# Fitting a minibinder to an HU family DNA-binding protein

The surface covered by this binder lay on an HU family DNA-binding protein from Campylobacterota. It comprised a largely nonpolar stretch of helices and an adjoining strand and loop bearing phenylalanines, with charged side chains around the border. All structures and binding outcomes described here were predicted by a computer model, and none was measured in the laboratory.

Target sequence: MKKSMLINEIADKTGLPKSEVEVIVNSMLDSITDALKAREAVSFIGFGSFVPVKKNAREIYIPGTTKKVQVEEKYGIRFKPSKKLKSVIEES

Starting minibinder, 93 residues: SKEITFAEAKTPEQYEAVVNRIIKALEKRVDKAVKKLSPEEAKKIKKQFKKIKDKAKKMVKNGGKDKKAIGILLFELILLVLIAQASASSSSS

The binder's third helix supplied most of the starting interface, setting Ile72, Leu74, Phe75, Ile78 and Leu79 against a patch that included target Ile24, Met28 and Phe44. Its first helix ran past target Thr14, Leu16 and Glu20, while its second reached target Ile45 and Lys84. A script chose the substitutions, all in the binder. Each design was built on the running best, initially the starting sequence, and compared with it.

## Design 1: Met22 and Ser83

Methionine in place of Ile22, with serine in place of Ile83, reduced predicted binding. In the first helix, residue 22 shifted from target Leu16 to Glu20 and Ile24. In the third, Ile83 had rested against target Gly46 and Lys84, whereas serine offered a hydrogen bond to that lysine. Binder Glu41 also lost its salt bridge to target Lys84, and binder Leu79 left target Phe47. The new bond probably did not repay these losses, though neither substitution was tested alone.

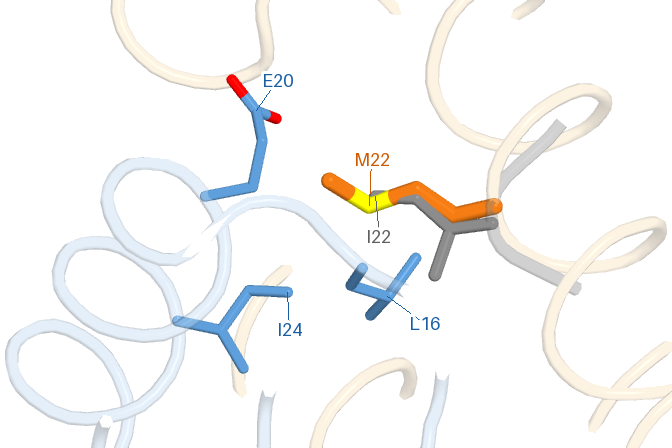
Methionine in place of Ile22 near target Leu16, Glu20 and Ile24, with the old side chain gray, the new one orange and the target's residues blue. Each close-up shows one of several predicted models, with close polar atoms joined by dashes; the discussion ignores those that don't recur across predictions.

## Design 2: Met22, Gln76, Glu85 and Tyr90

With methionine in place of Ile22, glutamine in place of Glu76, glutamate in place of Gln85 and tyrosine in place of Ser90, the design was less likely to bind, by the model. Met22 added contact with target Ile24, Gln76 hydrogen-bonded to the backbone of target Ile45, and Tyr90 reached target Val88 and Ser92. However, residue 85 lost its hydrogen bond to the backbone of target Lys13, and binder Ile78 parted from target Ile10. These losses may have outweighed the gains.

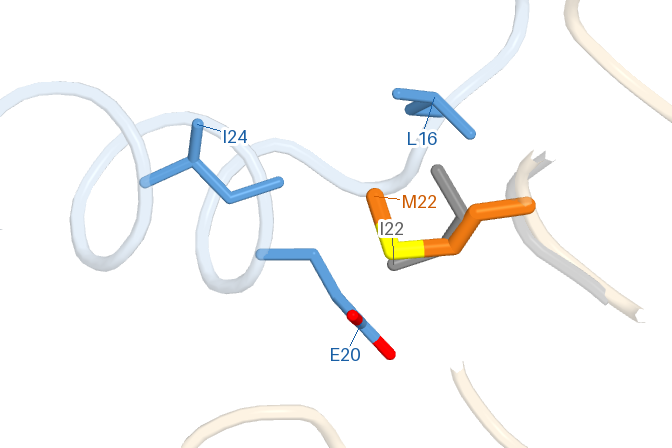
Methionine in place of Ile22, shown with target Leu16, Glu20 and Ile24.

## Design 3: Met72

Methionine in place of Ile72 improved predicted binding. This third-helix position retained its contacts with target Ser31 and Phe44 and now also reached target Met28. Methionine's longer, unbranched and flexible side chain plausibly extended further into the nonpolar patch than isoleucine could. This design became the running best.

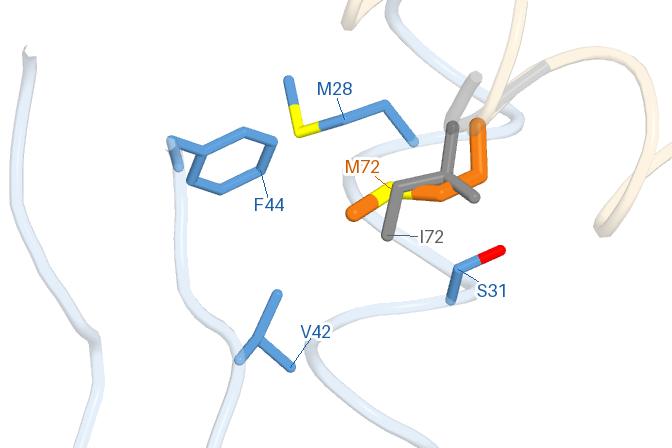
Methionine in place of Ile72 among target Met28, Ser31, Val42 and Phe44.

## Design 4: Ile75

Predicted binding fell with isoleucine in place of Phe75. From the third helix, the aromatic ring had spanned target Ile24, Val25, Met28 and Phe44. Isoleucine no longer reached target Val25, and binder Lys68 lost its backbone hydrogen bond to target Ser31. Despite some new contacts elsewhere, a smaller hydrophobic side chain apparently could not replace the ring.

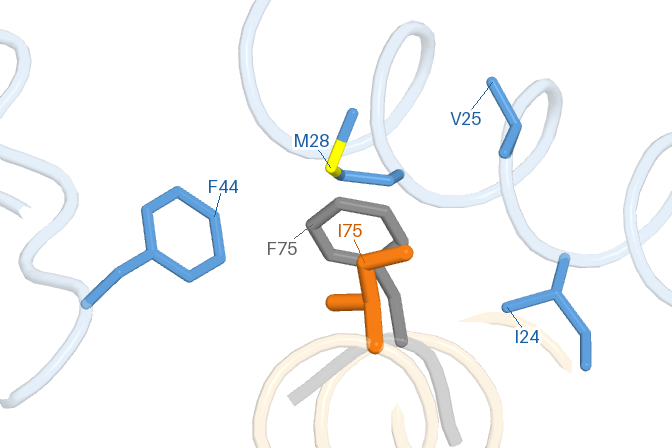
Isoleucine in place of Phe75, with target Ile24, Val25, Met28 and Phe44.

## Design 5: Phe26, Gly68, Ile79 and Glu82

Phenylalanine in place of Leu26, glycine in place of Lys68, isoleucine in place of Leu79 and glutamate in place of Leu82 greatly reduced predicted binding. The model could not position the binder reliably, leaving only the old contacts to interpret. Leu26 had covered target Thr14 and Leu16, Lys68 had formed a salt bridge with target Asp34, Leu79 had met target Phe44 and Phe47, and Leu82 had lain along target Lys13. Disturbing so much at once, with a helix-weakening glycine included, may have undone the fit.

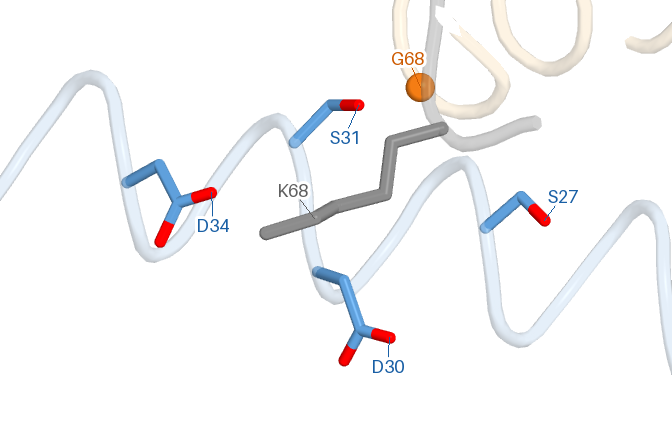
Glycine in place of Lys68, with target Ser27, Asp30, Ser31 and Asp34.

## Design 6: Asp58 and Gln76

Aspartate in place of Lys58 and glutamine in place of Glu76 left predicted binding essentially unchanged. Position 58, in the second helix, had no lasting contact with the target in either form. Gln76 leaned on target Phe44 as the similarly shaped glutamate had, suggesting that this contact did not require a negative charge. Neither substitution was kept.

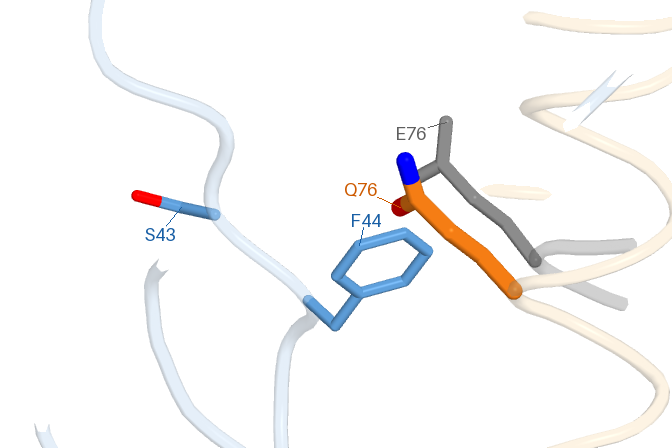
Glutamine in place of Glu76 beside target Ser43 and Phe44.

## Design 7: Thr7 and Glu21

With threonine in place of Ala7 and glutamate in place of Arg21, the model found binding about as likely as before. Loop residue 7 gave up a faint contact with target Val23. The charge reversal at position 21 removed a salt bridge to target Glu20, while binder Ile22 gained contact with that glutamate. The bridge seemed dispensable, as ion pairs exposed to water often are.

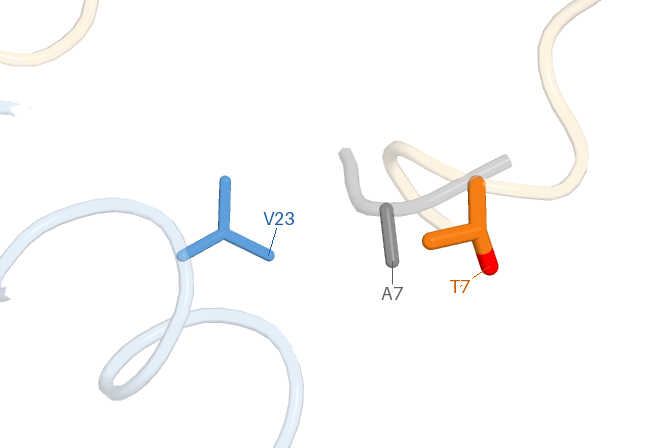
Threonine in place of Ala7, shown with target Val23.

## Design 8: Met6, Tyr26, Ile79 and Thr83

Methionine in place of Phe6, tyrosine in place of Leu26, isoleucine in place of Leu79 and threonine in place of Ile83 made binding far less likely, by the model. No dependable arrangement of the complex emerged. Previously, Phe6 had touched target Val23 and Ile24, and Ile83 had touched target Gly46. As in design 5, an aromatic residue at 26 accompanied isoleucine at 79, which cast suspicion on both without isolating either.

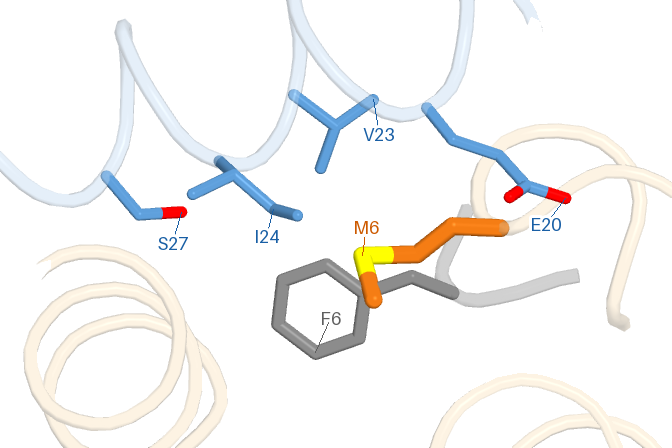
Methionine in place of Phe6, with target Glu20, Val23, Ile24 and Ser27.

## Design 9: Leu6, Ala32, Lys40 and Glu67

Predicted binding held about steady with leucine in place of Phe6, alanine in place of Lys32, lysine in place of Glu40 and glutamate in place of Lys67. Leucine preserved the loop's contacts with target Val23 and Ile24, so a ring appeared unnecessary there. Positions 32 and 40 had no regular partner on the target. Residue 67 exchanged contact with target Val23 for a light brush against target Ser27.

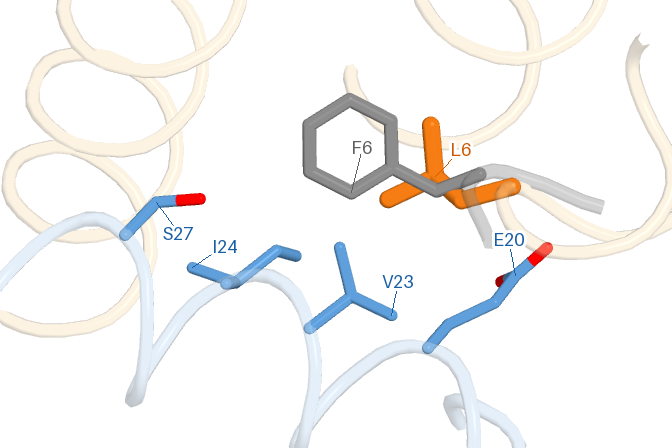
Leucine in place of Phe6 near target Glu20, Val23, Ile24 and Ser27.

## Design 10: Thr25, Leu67, Ala71 and Ile90

Threonine in place of Ala25, leucine in place of Lys67, alanine in place of Gly71 and isoleucine in place of Ser90 made little difference to predicted binding. Thr25 settled against target Gly15 and Leu16, and Ile90 against target Val88 and Glu91. Leu67 and Ala71 only grazed the target helix around Ser27. The contacts did not explain why the additions brought no benefit, and the running best remained design 3.

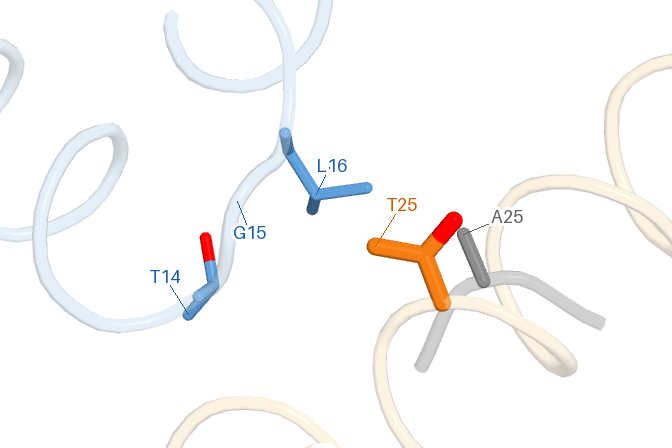
Threonine in place of Ala25 beside target Thr14, Gly15 and Leu16.

## Design 11: Ile90

On its own, isoleucine in place of Ser90 left predicted binding about the same. Serine, at the end of the third helix, had scarcely reached target Glu91, whereas isoleucine lay against both target Val88 and Glu91. Extra contact at this edge seemed to be worth little by itself.

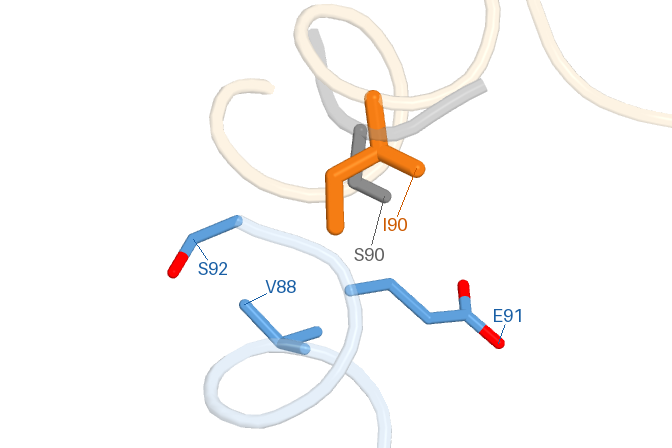
Isoleucine in place of Ser90, with target Val88, Glu91 and Ser92.

## Design 12: Gln75

Glutamine in place of Phe75 reduced predicted binding. It stayed against target Ile24 and Met28 but lost Val25 and Phe44, and binder Lys68 and Met72 both lost interactions with target Ser31. A polar amide was probably ill suited to these oily surroundings. Together with design 4, this suggested that the position needed both breadth and hydrophobicity.

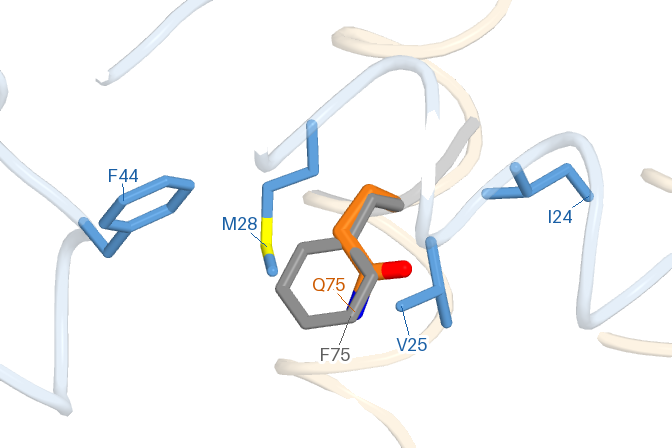
Glutamine in place of Phe75, with target Ile24, Val25, Met28 and Phe44.

## Design 13: Leu21 and Trp85

The design with leucine in place of Arg21 and tryptophan in place of Gln85 was less likely to bind, by the model. The salt bridge to target Glu20 disappeared, but design 7 had tolerated that. Tryptophan lay against target Lys13 without glutamine's hydrogen bond to its backbone, and binder Arg29 lost its own bond to that backbone. These missing hydrogen bonds were the likelier explanation, consistent with design 2.

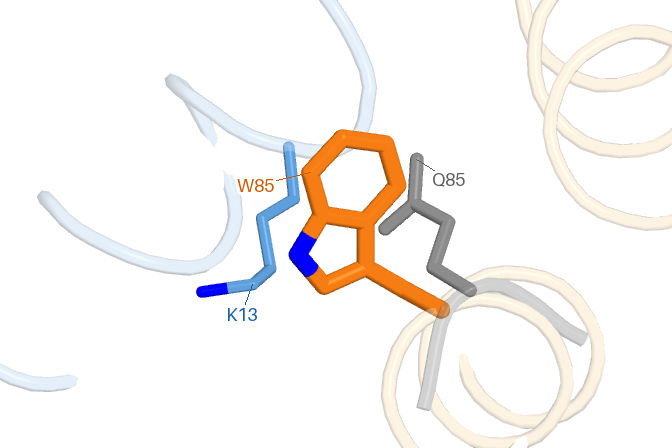
Tryptophan in place of Gln85 beside target Lys13.

## Design 14: Leu6, Ala71, Gln76 and Ile90

Leucine in place of Phe6, alanine in place of Gly71, glutamine in place of Glu76 and isoleucine in place of Ser90 together improved predicted binding. Leu6 held on to target Val23 and Ile24 and formed a hydrogen bond from its own backbone to target Glu20. Gln76 now touched target Ile45 as well as Phe44 and hydrogen-bonded to the Ile45 backbone. Ile90 again met target Val88 and Glu91. Ala71 made only marginal contact, though alanine may have steadied the helix better than glycine.

Each substitution had already appeared in a design with unchanged predicted binding, so small effects may have added up. All four joined Met72 in the new running best.

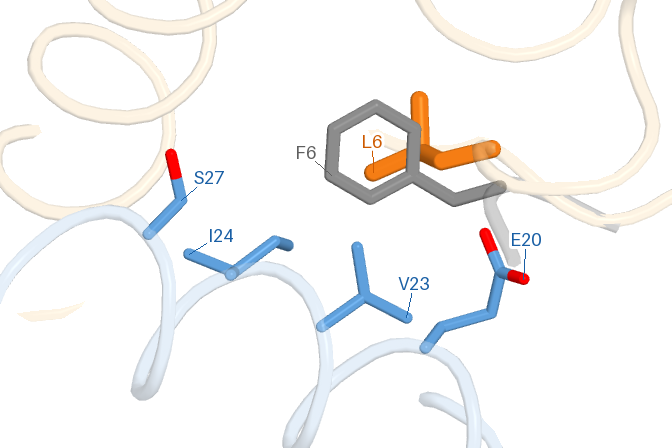
Leucine in place of Phe6, shown with target Glu20, Val23, Ile24 and Ser27.

## Design 15: Val79, Gly80, Trp81 and Thr85

Predicted binding dropped sharply with valine in place of Leu79, glycine in place of Leu80, tryptophan in place of Val81 and threonine in place of Gln85. The modelled complex was too uncertain to reveal new contacts. Leu80 and Val81 had only skimmed the target, but Leu79 had engaged target Phe44 and Phe47, and Gln85 the backbone of target Lys13. Besides endangering those interactions, glycine and the beta-branched valine and threonine may have destabilized the third helix.

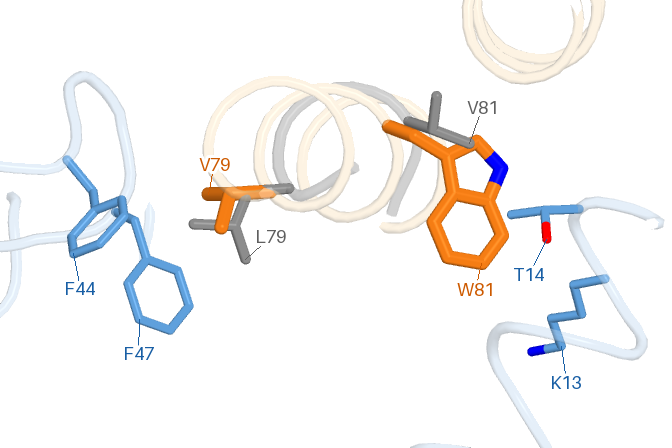
Valine in place of Leu79 and tryptophan in place of Val81, with target Lys13, Thr14, Phe44 and Phe47.

## Design 16: Ser26

Serine in place of Leu26 lowered predicted binding. Leucine had reached from the first helix to target Thr14 and Leu16, while the small, polar serine made no sustained contact. Further away, binder Leu6 left target Ile24 and binder Met72 left target Ser31. The leucine may therefore have helped seat the binder as a whole.

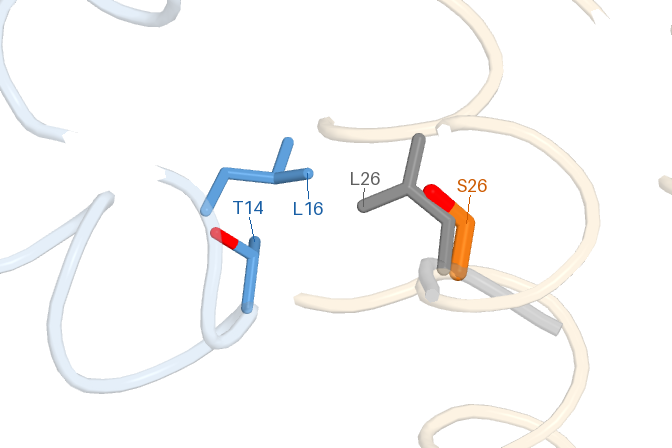
Serine in place of Leu26, with target Thr14 and Leu16.

## Design 17: Val90

Valine in place of Ile90 had no appreciable effect on predicted binding. The shorter side chain remained against target Glu91 and traded target Val88 for Ser92. This edge appeared to accept either residue, and the running best retained isoleucine.

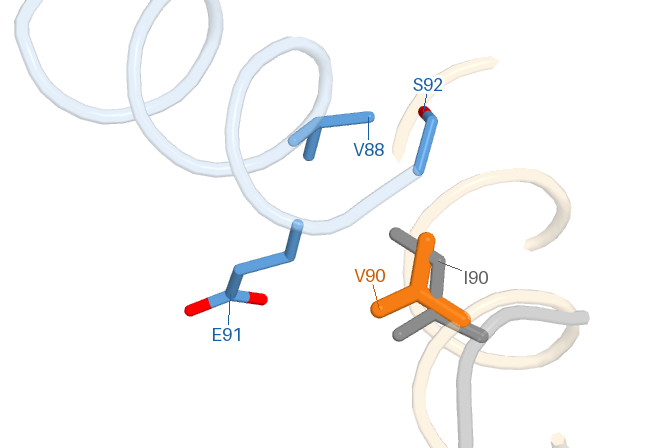
Valine in place of Ile90 near target Val88, Glu91 and Ser92.

## Design 18: Leu67 and Gln93

With leucine in place of Lys67 and glutamine in place of Ser93, the design was more likely to bind, by the model. Lys67 had no stable target partner in the running best, whereas leucine nestled against target Val23 and Ser27. Binder Ala71 closed onto target Ile24 and Ser27, and the backbone of binder Lys68 regained its hydrogen bond to target Ser31. Terminal residue 93 made no lasting contact before or after.

Nonpolar contact from Leu67 was thus the more plausible cause, although it was not isolated. The same leucine had brought no gain in design 10, so any benefit seemed to depend on the surrounding sequence. Both substitutions were carried forward.

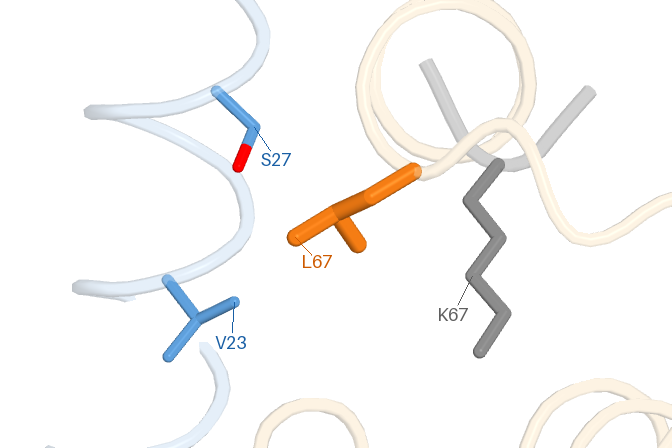
Leucine in place of Lys67 beside target Val23 and Ser27.

## Design 19: Asn31

Asparagine in place of Asp31 left predicted binding effectively unchanged. Neither side chain at this first-helix position consistently touched the target, which probably explained why removing the charge mattered so little. The substitution was not retained.

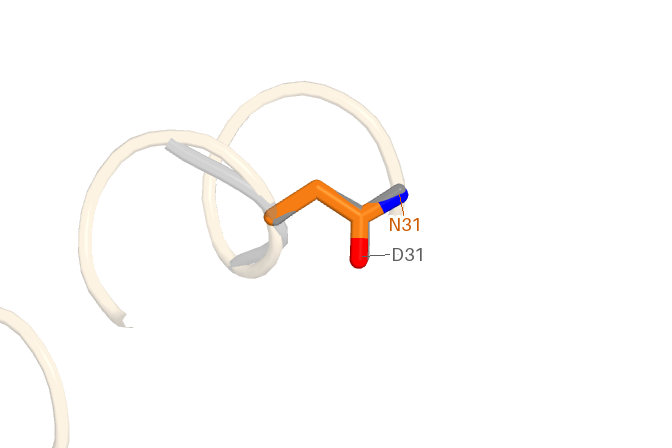
Asparagine in place of Asp31, with no target residue near enough to be drawn.

## The final design

Design 18 was the best overall, with predicted binding greatly improved over the start. It carried Leu6, Leu67, Ala71, Met72, Gln76, Ile90 and Gln93, and its interface was modelled with confidence.

Final sequence: SKEITLAEAKTPEQYEAVVNRIIKALEKRVDKAVKKLSPEEAKKIKKQFKKIKDKAKKMVKNGGKDLKAIAMLLFQLILLVLIAQASASISSQ

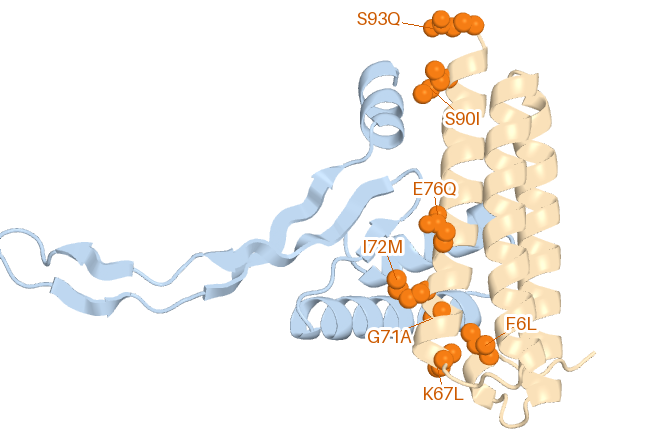
The whole final complex, with the target pale blue, the binder pale orange and the side chains that differ from the start as orange spheres.

## What this target wanted from a binder

The predictions favored a hydrophobic helix face across target Ile24, Met28, Phe44 and Phe47. On the binder, this meant a broad aromatic ring at 75 and a flexible methionine at 72, supported from the first helix by leucine at 26. Single substitutions backed each of these preferences. Binder Leu79 also looked important, though it was only changed alongside other residues, while Leu74 and Ile78 belonged to the same face but went untested.

Around that core, the predictions favored the combination of binder Leu6, Ala71, Gln76 and Ile90, with Leu67 probably helping in that setting. They also appeared to favor polar side chains that bonded to the target's backbone: binder Arg29 and Gln85 at target Lys13, and binder Gln76 at target Ile45. The salt bridge from binder Arg21 and charges away from the interface seemed to matter little.

By the model, the changes to avoid were a smaller or polar side chain at binder position 75 and a small polar one at 26. With less certainty, because they came in groups, the same applied to methionine at 22, aromatic residues at 26, beta-branched residues at 79, replacement of Gln85 and new glycines in the third helix.